A binder to this site on a STAS domain-containing protein from Mycobacteriaceae faces a surface of mixed chemistry. Strands and loops present valines, alanines and prolines among aromatic and charged residues. Covering nonpolar surface is generally favorable, but any polar group buried along with it gives up water and needs a new partner.

The target sequence is: MTAVHYADRLRPVRSIETTVVDCAGARVSAHIRGPATVLVVEGDIDICNADRLIAAIRRLNQPGTPFVLDLRAVDFMAVSGFRELLAFADECNQGRVAWHVVAGSALRPLLKVFADHHLPVVGLTGAAAGSG

The starting binder is a nanobody with the sequence: QVQLQESGGGLVQAGGSLRLSCAVSGITSSNYILYWYRQAPGKQRELVAIIASLGYTNYADSAKGRFTISRDNTKNTVYLQMDNLKPEDTAVYYCNALYAVDSYWGQGTQVTVSS

The two are predicted to dock like this:
Amino acid sequence: MTAVHYADRLRPVRSIETTVVDCAGARVSAHIRGPATVLVVEGDIDICNADRLIAAIRRLNQPGTPFVLDLRAVDFMAVSGFRELLAFADECNQGRVAWHVVAGSALRPLLKVFADHHLPVVGLTGAAAGSG
Amino acid sequence: QVQLQESGGGLVQAGGSLRLSCAVSGITSSNYILYWYRQAPGKQRELVAIIASLGYTNYADSAKGRFTISRDNTKNTVYLQMDNLKPEDTAVYYCNALYAVDSYWGQGTQVTVSS
């Protein structure tokens, strides 16, 4: 079986980076991956910055462009930030946007507590990496 | 290991139909974005169709009305149904998956449409 595989996690591939300065220190950057944009969020998401971060995510998205929201570098997410993310997800899902979310350690506990979420999360578990 | 394998290409007369398949292995979720691309000799590779989560699909103008992308989650396979084929549809067709932040490609399958 000779399918061609590659992973391109290196910056930049025609990327646009935008830093969002907030009271808790988080930023969003955009990385182009073919017809899709990968939006990487770093730092903390809390009540002080959640609306600014969501606004930055909207600004970095091009209309009609598929995107990935990569939250693996988020160190902390308050419940208030999670609720803003859910509202954003509802907006995207109603708008029929092609997207998914890559969960990190800060998001995964919230997903367990709020199991009725409608986030299109890809299942990344380190322990389960061997399943095929 | 994520692997993509295309099949279903071949020679077909104009006006005919083909169904391409992209078998996806190594992914335990349907939350990936899958693209069909094609590349004709001497031309740039072009996007043909997109399928993603929650039933999202989209098509290039050249494919609208003739091609249909669909997914069978029980087989983890994405299809491109191509109807009313034309000689200008002759190309190597590739599937490409964006899973998490990584991009994976199949090897391609040749479609040849004769007059």

All structures here are computed, and each verdict on binding is a prediction from the modelled interface, not a measurement. Residues are numbered sequentially along each chain, without an antibody numbering scheme. Each round makes replacements in the incumbent, the best design so far.

## Round 1: positions 102 and 103

Introduced together, aspartate 102 to arginine and serine 103 to phenylalanine are predicted to be neutral for binding. In the binder's CDR3, position 102 has no stable contact before or after, while Phe103 reaches target Arg33 and Pro35, which the serine does not engage. The binder shifts, and its Asn31 leaves target Val122, so gain and loss may cancel. Neither replacement is kept.

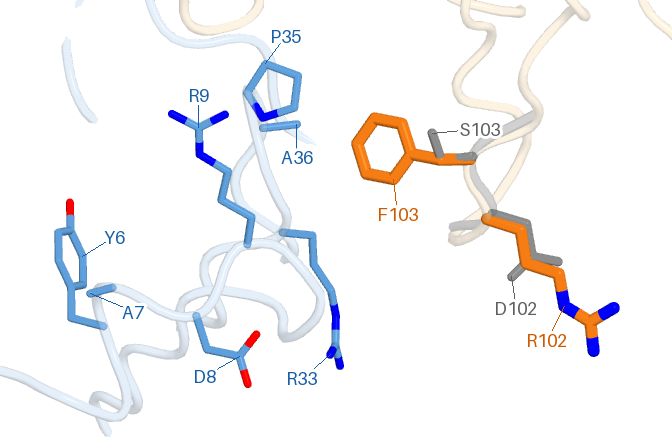
Serine 103 to phenylalanine and aspartate 102 to arginine, with old side chains in gray, new ones in orange, and target residues, including Arg33 and Pro35, in blue. The close-ups each come from a single predicted structure, whose polar contacts are dashed; the text follows the consensus of the predictions, so the two can differ.

## Round 2: position 104

Against the incumbent, the tyrosine 104 to histidine variant roughly ties on predicted affinity. Neither ring engages the target steadily, which may explain the tolerance, although the binder moves and its Asn31 loses target Val121 and Val122. Tyrosine stays.

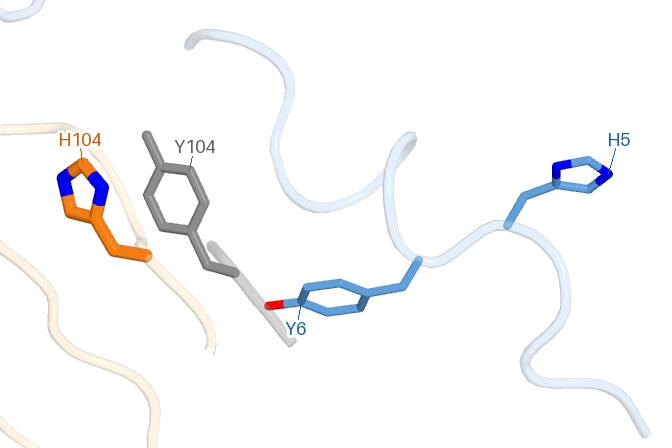
Tyrosine 104 to histidine, with target His5 and Tyr6.

## Round 3: position 52

The alanine 52 to aspartate variant is predicted to be a far weaker binder than the incumbent. Binder Ala52, in CDR2, rests against target Ala98, whereas the variant cannot be placed on the target with confidence. A larger, charged side chain probably fits poorly at this small nonpolar contact. Alanine is retained.

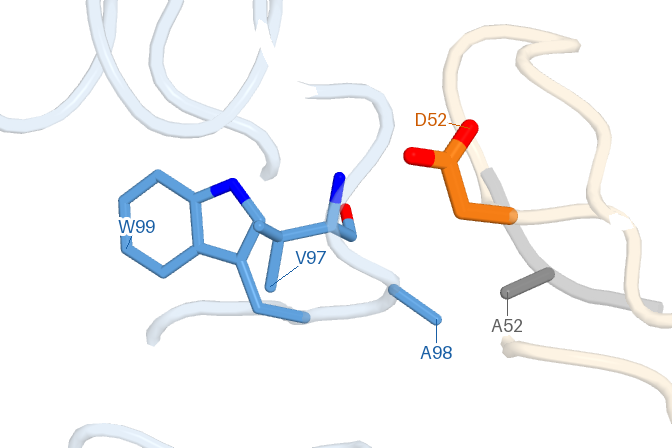
Alanine 52 to aspartate, with target Val97, Ala98 and Trp99.

## Round 4: position 33

After isoleucine 33 to alanine, modelled binding deteriorates sharply. Binder Ile33, in CDR1, only grazes target Pro66, Phe67, Ala98, Trp99 and His100, yet no reliable complex emerges without it. Such light contacts hardly explain the loss, though the isoleucine may fill space or support its own loop. It remains in place.

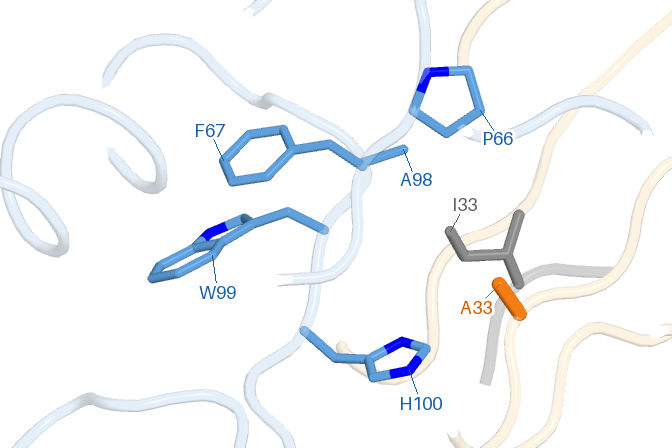
Isoleucine 33 to alanine, with target Pro66, Phe67 and Trp99.

## Round 5: positions 28, 101 and 104

Under threonine 28 to lysine, valine 101 to isoleucine and tyrosine 104 to glutamate, predicted affinity goes down steeply. Of the original binder residues, only Val101 in CDR3 has a steady partner, target Asp70. The variant has no dependable binding geometry, so crowding by isoleucine cannot be distinguished from an effect of the new charges. All three are discarded.

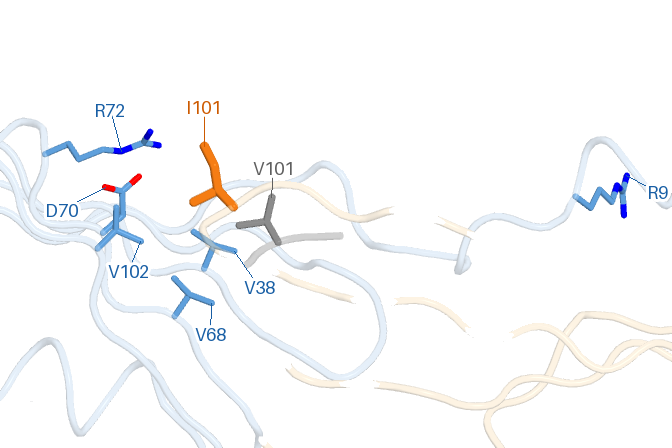
Valine 101 to isoleucine, with target Val38, Val68 and Asp70.

## Round 6: positions 26 and 103

Introduced into this binder, glycine 26 to serine with serine 103 to phenylalanine is a predicted improvement for binding. Position 26, in CDR1, makes no lasting contact either way, while Phe103 again lies against target Arg33 and Pro35, both suitable partners for an aromatic ring. As the binder resettles, its Asn31 loses target Val122 and gains a backbone hydrogen bond to target His100. The difference from round 1 could reflect either adding Ser26 or retaining Asp102 in the binder. Both replacements are carried forward.

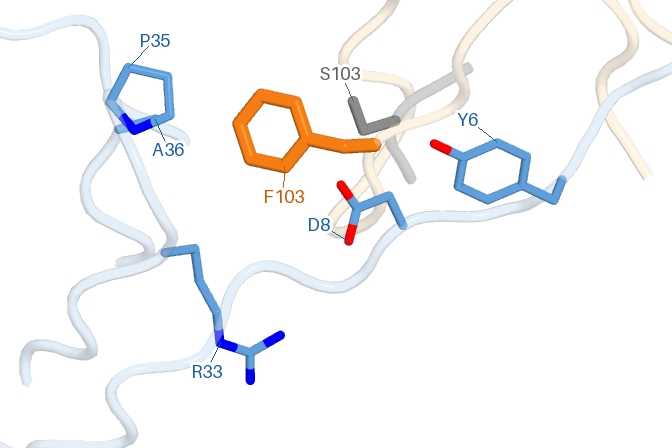
Serine 103 to phenylalanine, with target Arg33, Pro35 and Ala36.

## Round 7: positions 53 and 56

Against the incumbent, the variant with serine 53 to tyrosine and tyrosine 56 to arginine loses on computed affinity. In CDR2, position 53 trades a hydrogen bond to the target's Trp99 backbone for one to its Gly132 backbone and contact with its Pro120. Position 56 keeps target Arg96 and bonds to the Gly95 backbone, but releases neighboring Val97 and Ala98. The shifted binder also loses its Asn31 bond to target His100. The new contacts apparently fail to compensate, and the pair is dropped.

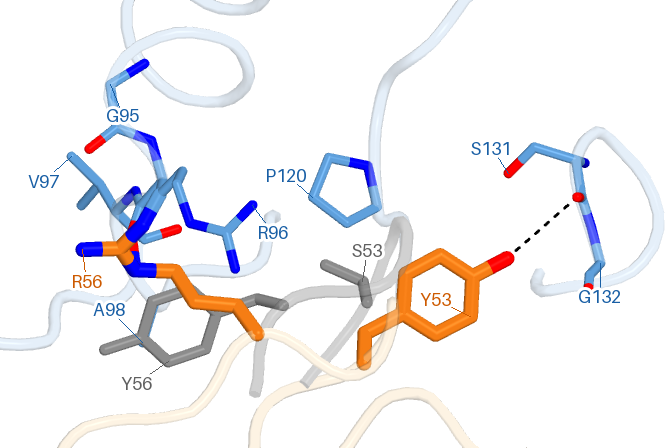
Tyrosine 56 to arginine and serine 53 to tyrosine, with target Gly95, Arg96, Pro120 and Gly132.

## Round 8: position 56

The tyrosine 56 to phenylalanine variant is expected to be a weaker binder than the incumbent. Tyrosine spans target Arg96, Val97 and Ala98, whereas phenylalanine holds only Arg96. Binder Asn31 regains target Val122 but loses its bond to target His100. The hydroxyl may help seat the ring, although no hydrogen bond from it is evident. Tyrosine stays.

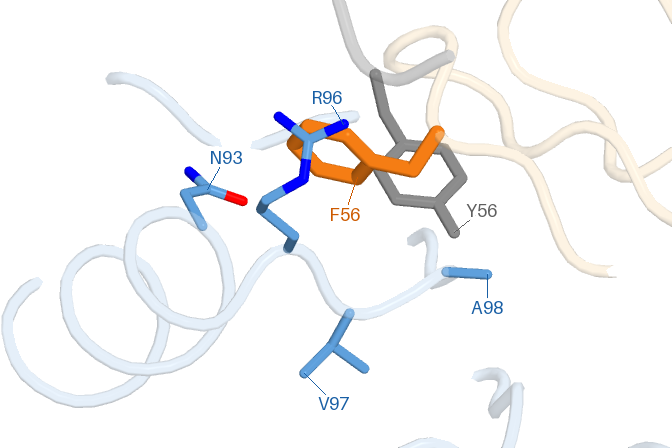
Tyrosine 56 to phenylalanine, with target Arg96, Val97 and Ala98.

## Round 9: position 29

After serine 29 to aspartate, predicted binding improves. The CDR1 serine merely brushes target Val121, Val122, Ala129 and Gly130. Aspartate settles against target Val122 and hydrogen-bonds to the adjacent Gly123 backbone. A carboxylate is a good acceptor for a backbone amide, which plausibly outweighs the loss of binder Asn31's bond to target His100 as the complex adjusts. Asp29 joins the incumbent.

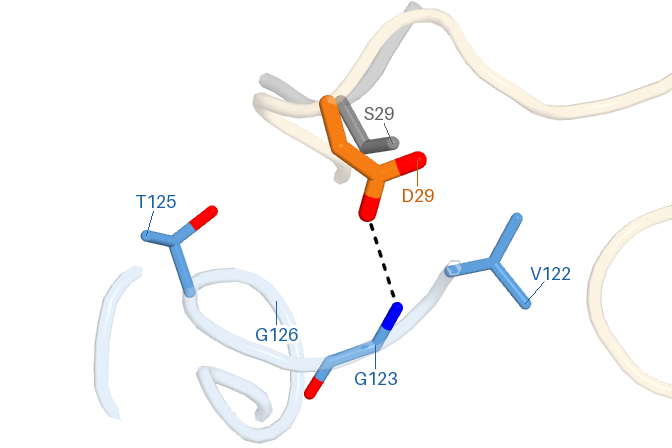
Serine 29 to aspartate, with the old binder laid onto the new pose beside target Val122 and Gly123.

## Round 10: position 56

Under tyrosine 56 to arginine alone, computed affinity goes down sharply. The side chain leaves target Arg96, Val97 and Ala98 to lie against target Asn93 and bond to its backbone. The binder shifts, losing contacts from its Asp29, Ser53 and Tyr99 to the target loop between Pro120 and Gly123. Lost aromatic packing and a positive charge near target Arg96 are both plausible causes. The incumbent stands.

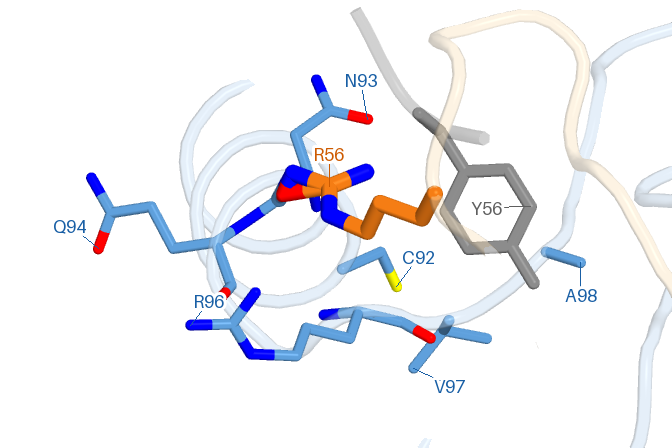
Tyrosine 56 to arginine, with target Asn93, Arg96 and Ala98.

## Round 11: positions 35, 54 and 100

Introduced together, tyrosine 35 to phenylalanine, leucine 54 to glycine and alanine 100 to phenylalanine are an improvement for modelled binding. Either ring at position 35 meets target Pro35 and Pro66, while glycine in CDR2 gives up leucine's contact with target Asn93. In CDR3, Phe100 preserves alanine's backbone bond to target His100 and contact with target Val102, and extends over target Val122 and Gly123.

In the adjusted complex, binder Asn31 recovers target His100 and Val122, while binder Asp29 and Ser53 lose some packing. Broader nonpolar coverage by the binder's Phe100 is an attractive explanation, but its effect is not isolated. All three replacements are kept.

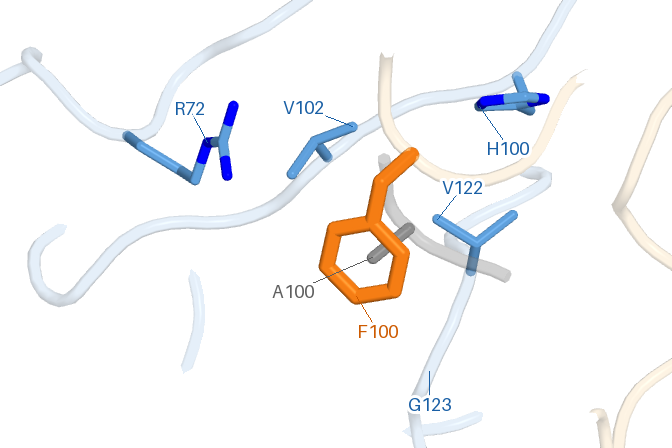
Alanine 100 to phenylalanine, with target His100, Val102, Val122 and Gly123.

## Round 12: positions 56, 99 and 102

Against the incumbent, the variant combining tyrosine 56 to glutamine, tyrosine 99 to arginine and aspartate 102 to alanine loses heavily on predicted affinity. Binder Gln56 abandons the target's Arg96 to Ala98 stretch and only skims its Asn93. Position 99 loses target Val122, and position 102 loses the hydrogen bond that aspartate now makes to target His5. The binder moves, gaining some contacts but breaking CDR1 hydrogen bonds. The damage cannot be assigned to one replacement, and none is kept.

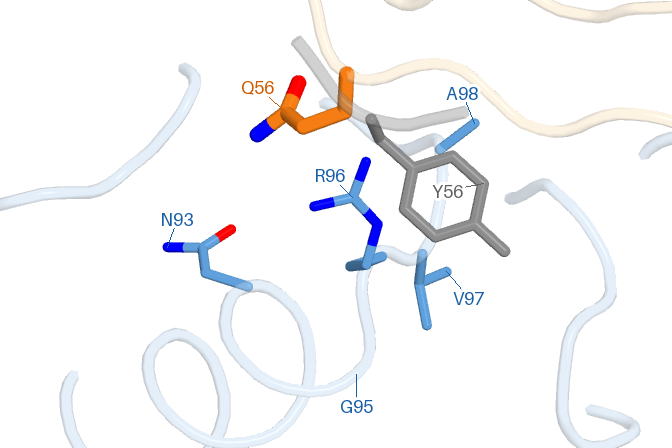
Tyrosine 56 to glutamine, with target Asn93, Arg96 and Val97.

## Round 13: positions 29 and 35

The variant reverting aspartate 29 to serine and phenylalanine 35 to tyrosine is predicted to bind more weakly than the incumbent. Serine loses the bond to the target's Gly123 backbone, while tyrosine keeps target Pro35 and Pro66. Binder Asp102 gains a salt bridge with target Arg33, and binder Asn31 loses target Val122. Round 9 points to position 29 as the likelier cause. Neither reversion is adopted.

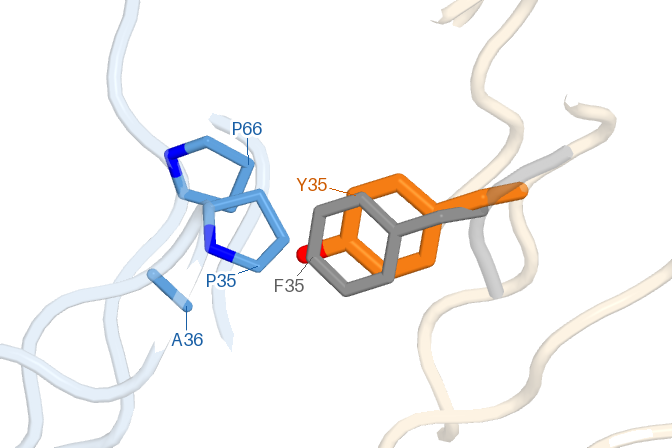
Phenylalanine 35 to tyrosine, with target Pro35, Ala36 and Pro66.

## Round 14: position 99

After tyrosine 99 to leucine, computed binding deteriorates. The CDR3 tyrosine lies against target Val122, whereas leucine scarcely reaches it or target His100, and CDR1 contacts rearrange as the binder shifts. Nonpolar character alone seems insufficient without the ring's reach. Tyrosine is retained.

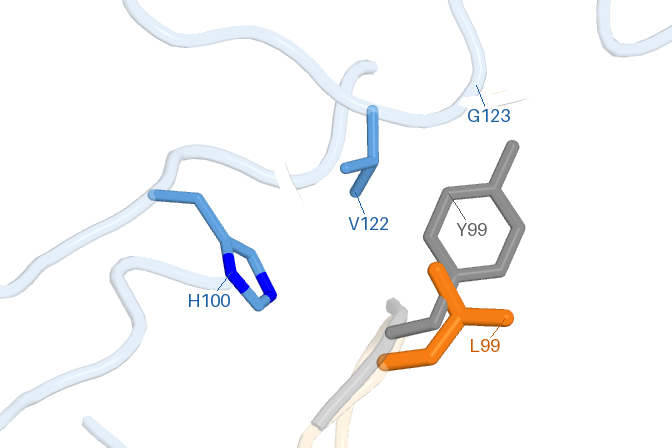
Tyrosine 99 to leucine, with target His100, Val122 and Gly123.

## Round 15: position 56

Under tyrosine 56 to arginine in the present incumbent, predicted affinity goes down. Arginine bonds to the target's Asn93 backbone and touches its Arg96, bringing like charges close, but loses target Val97 and Ala98. The displaced binder also loses its Ser53 bond to target Trp99. Repulsion may add to the cost of removing the ring. The replacement is discarded.

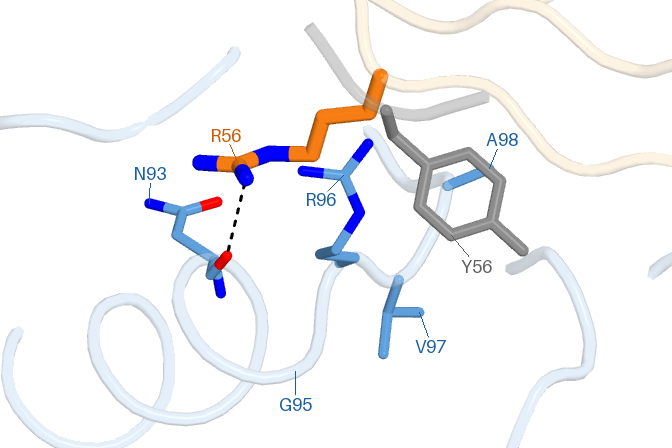
Tyrosine 56 to arginine, with target Asn93, Gly95 and Arg96.

## The final design and the target's preferences

The best design comes from round 11 and is predicted to bind far better than the start, with a confidently modelled interface. Its new residues are Ser26, Asp29, Phe35, Gly54, Phe100 and Phe103.

Its sequence is: QVQLQESGGGLVQAGGSLRLSCAVSSITDSNYILFWYRQAPGKQRELVAIIASGGYTNYADSAKGRFTISRDNTKNTVYLQMDNLKPEDTAVYYCNALYFVDFYWGQGTQVTVSS

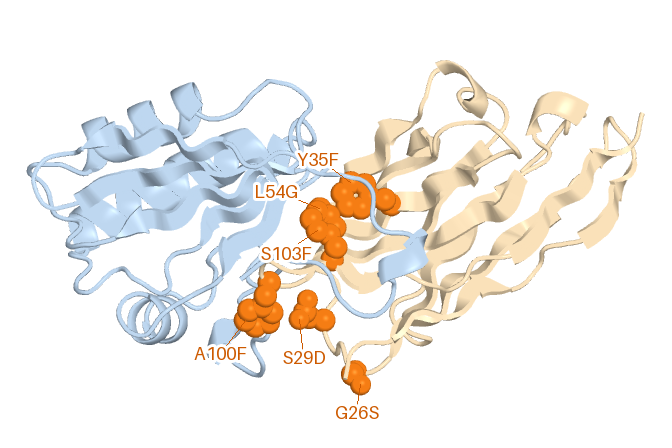
The final complex, with the target in pale blue, the binder in pale orange, and side chains that differ from the start as orange spheres.

The predictions favor aromatic coverage of the target's nonpolar patches. Binder Tyr56 spans target Arg96 to Ala98, binder Tyr99 and Phe100 share target Val122, and binder Phe35 and Phe103 meet target Pro35, although the phenylalanines are tested only in combinations. Aliphatic residues complete the surface, with binder Ile33, Ala52, Leu98 and Val101 against target Trp99, Ala98, Val68 and Val38, respectively.

The favored polar contacts mainly address the target's backbone, at Gly123, Val121 and Trp99, through binder Asp29, Asn31 and Ser53, respectively. On the binder, the predictions argue against trimming Ile33 to alanine, placing aspartate at position 52, removing the ring at position 99, or exchanging Tyr56 for arginine or even phenylalanine.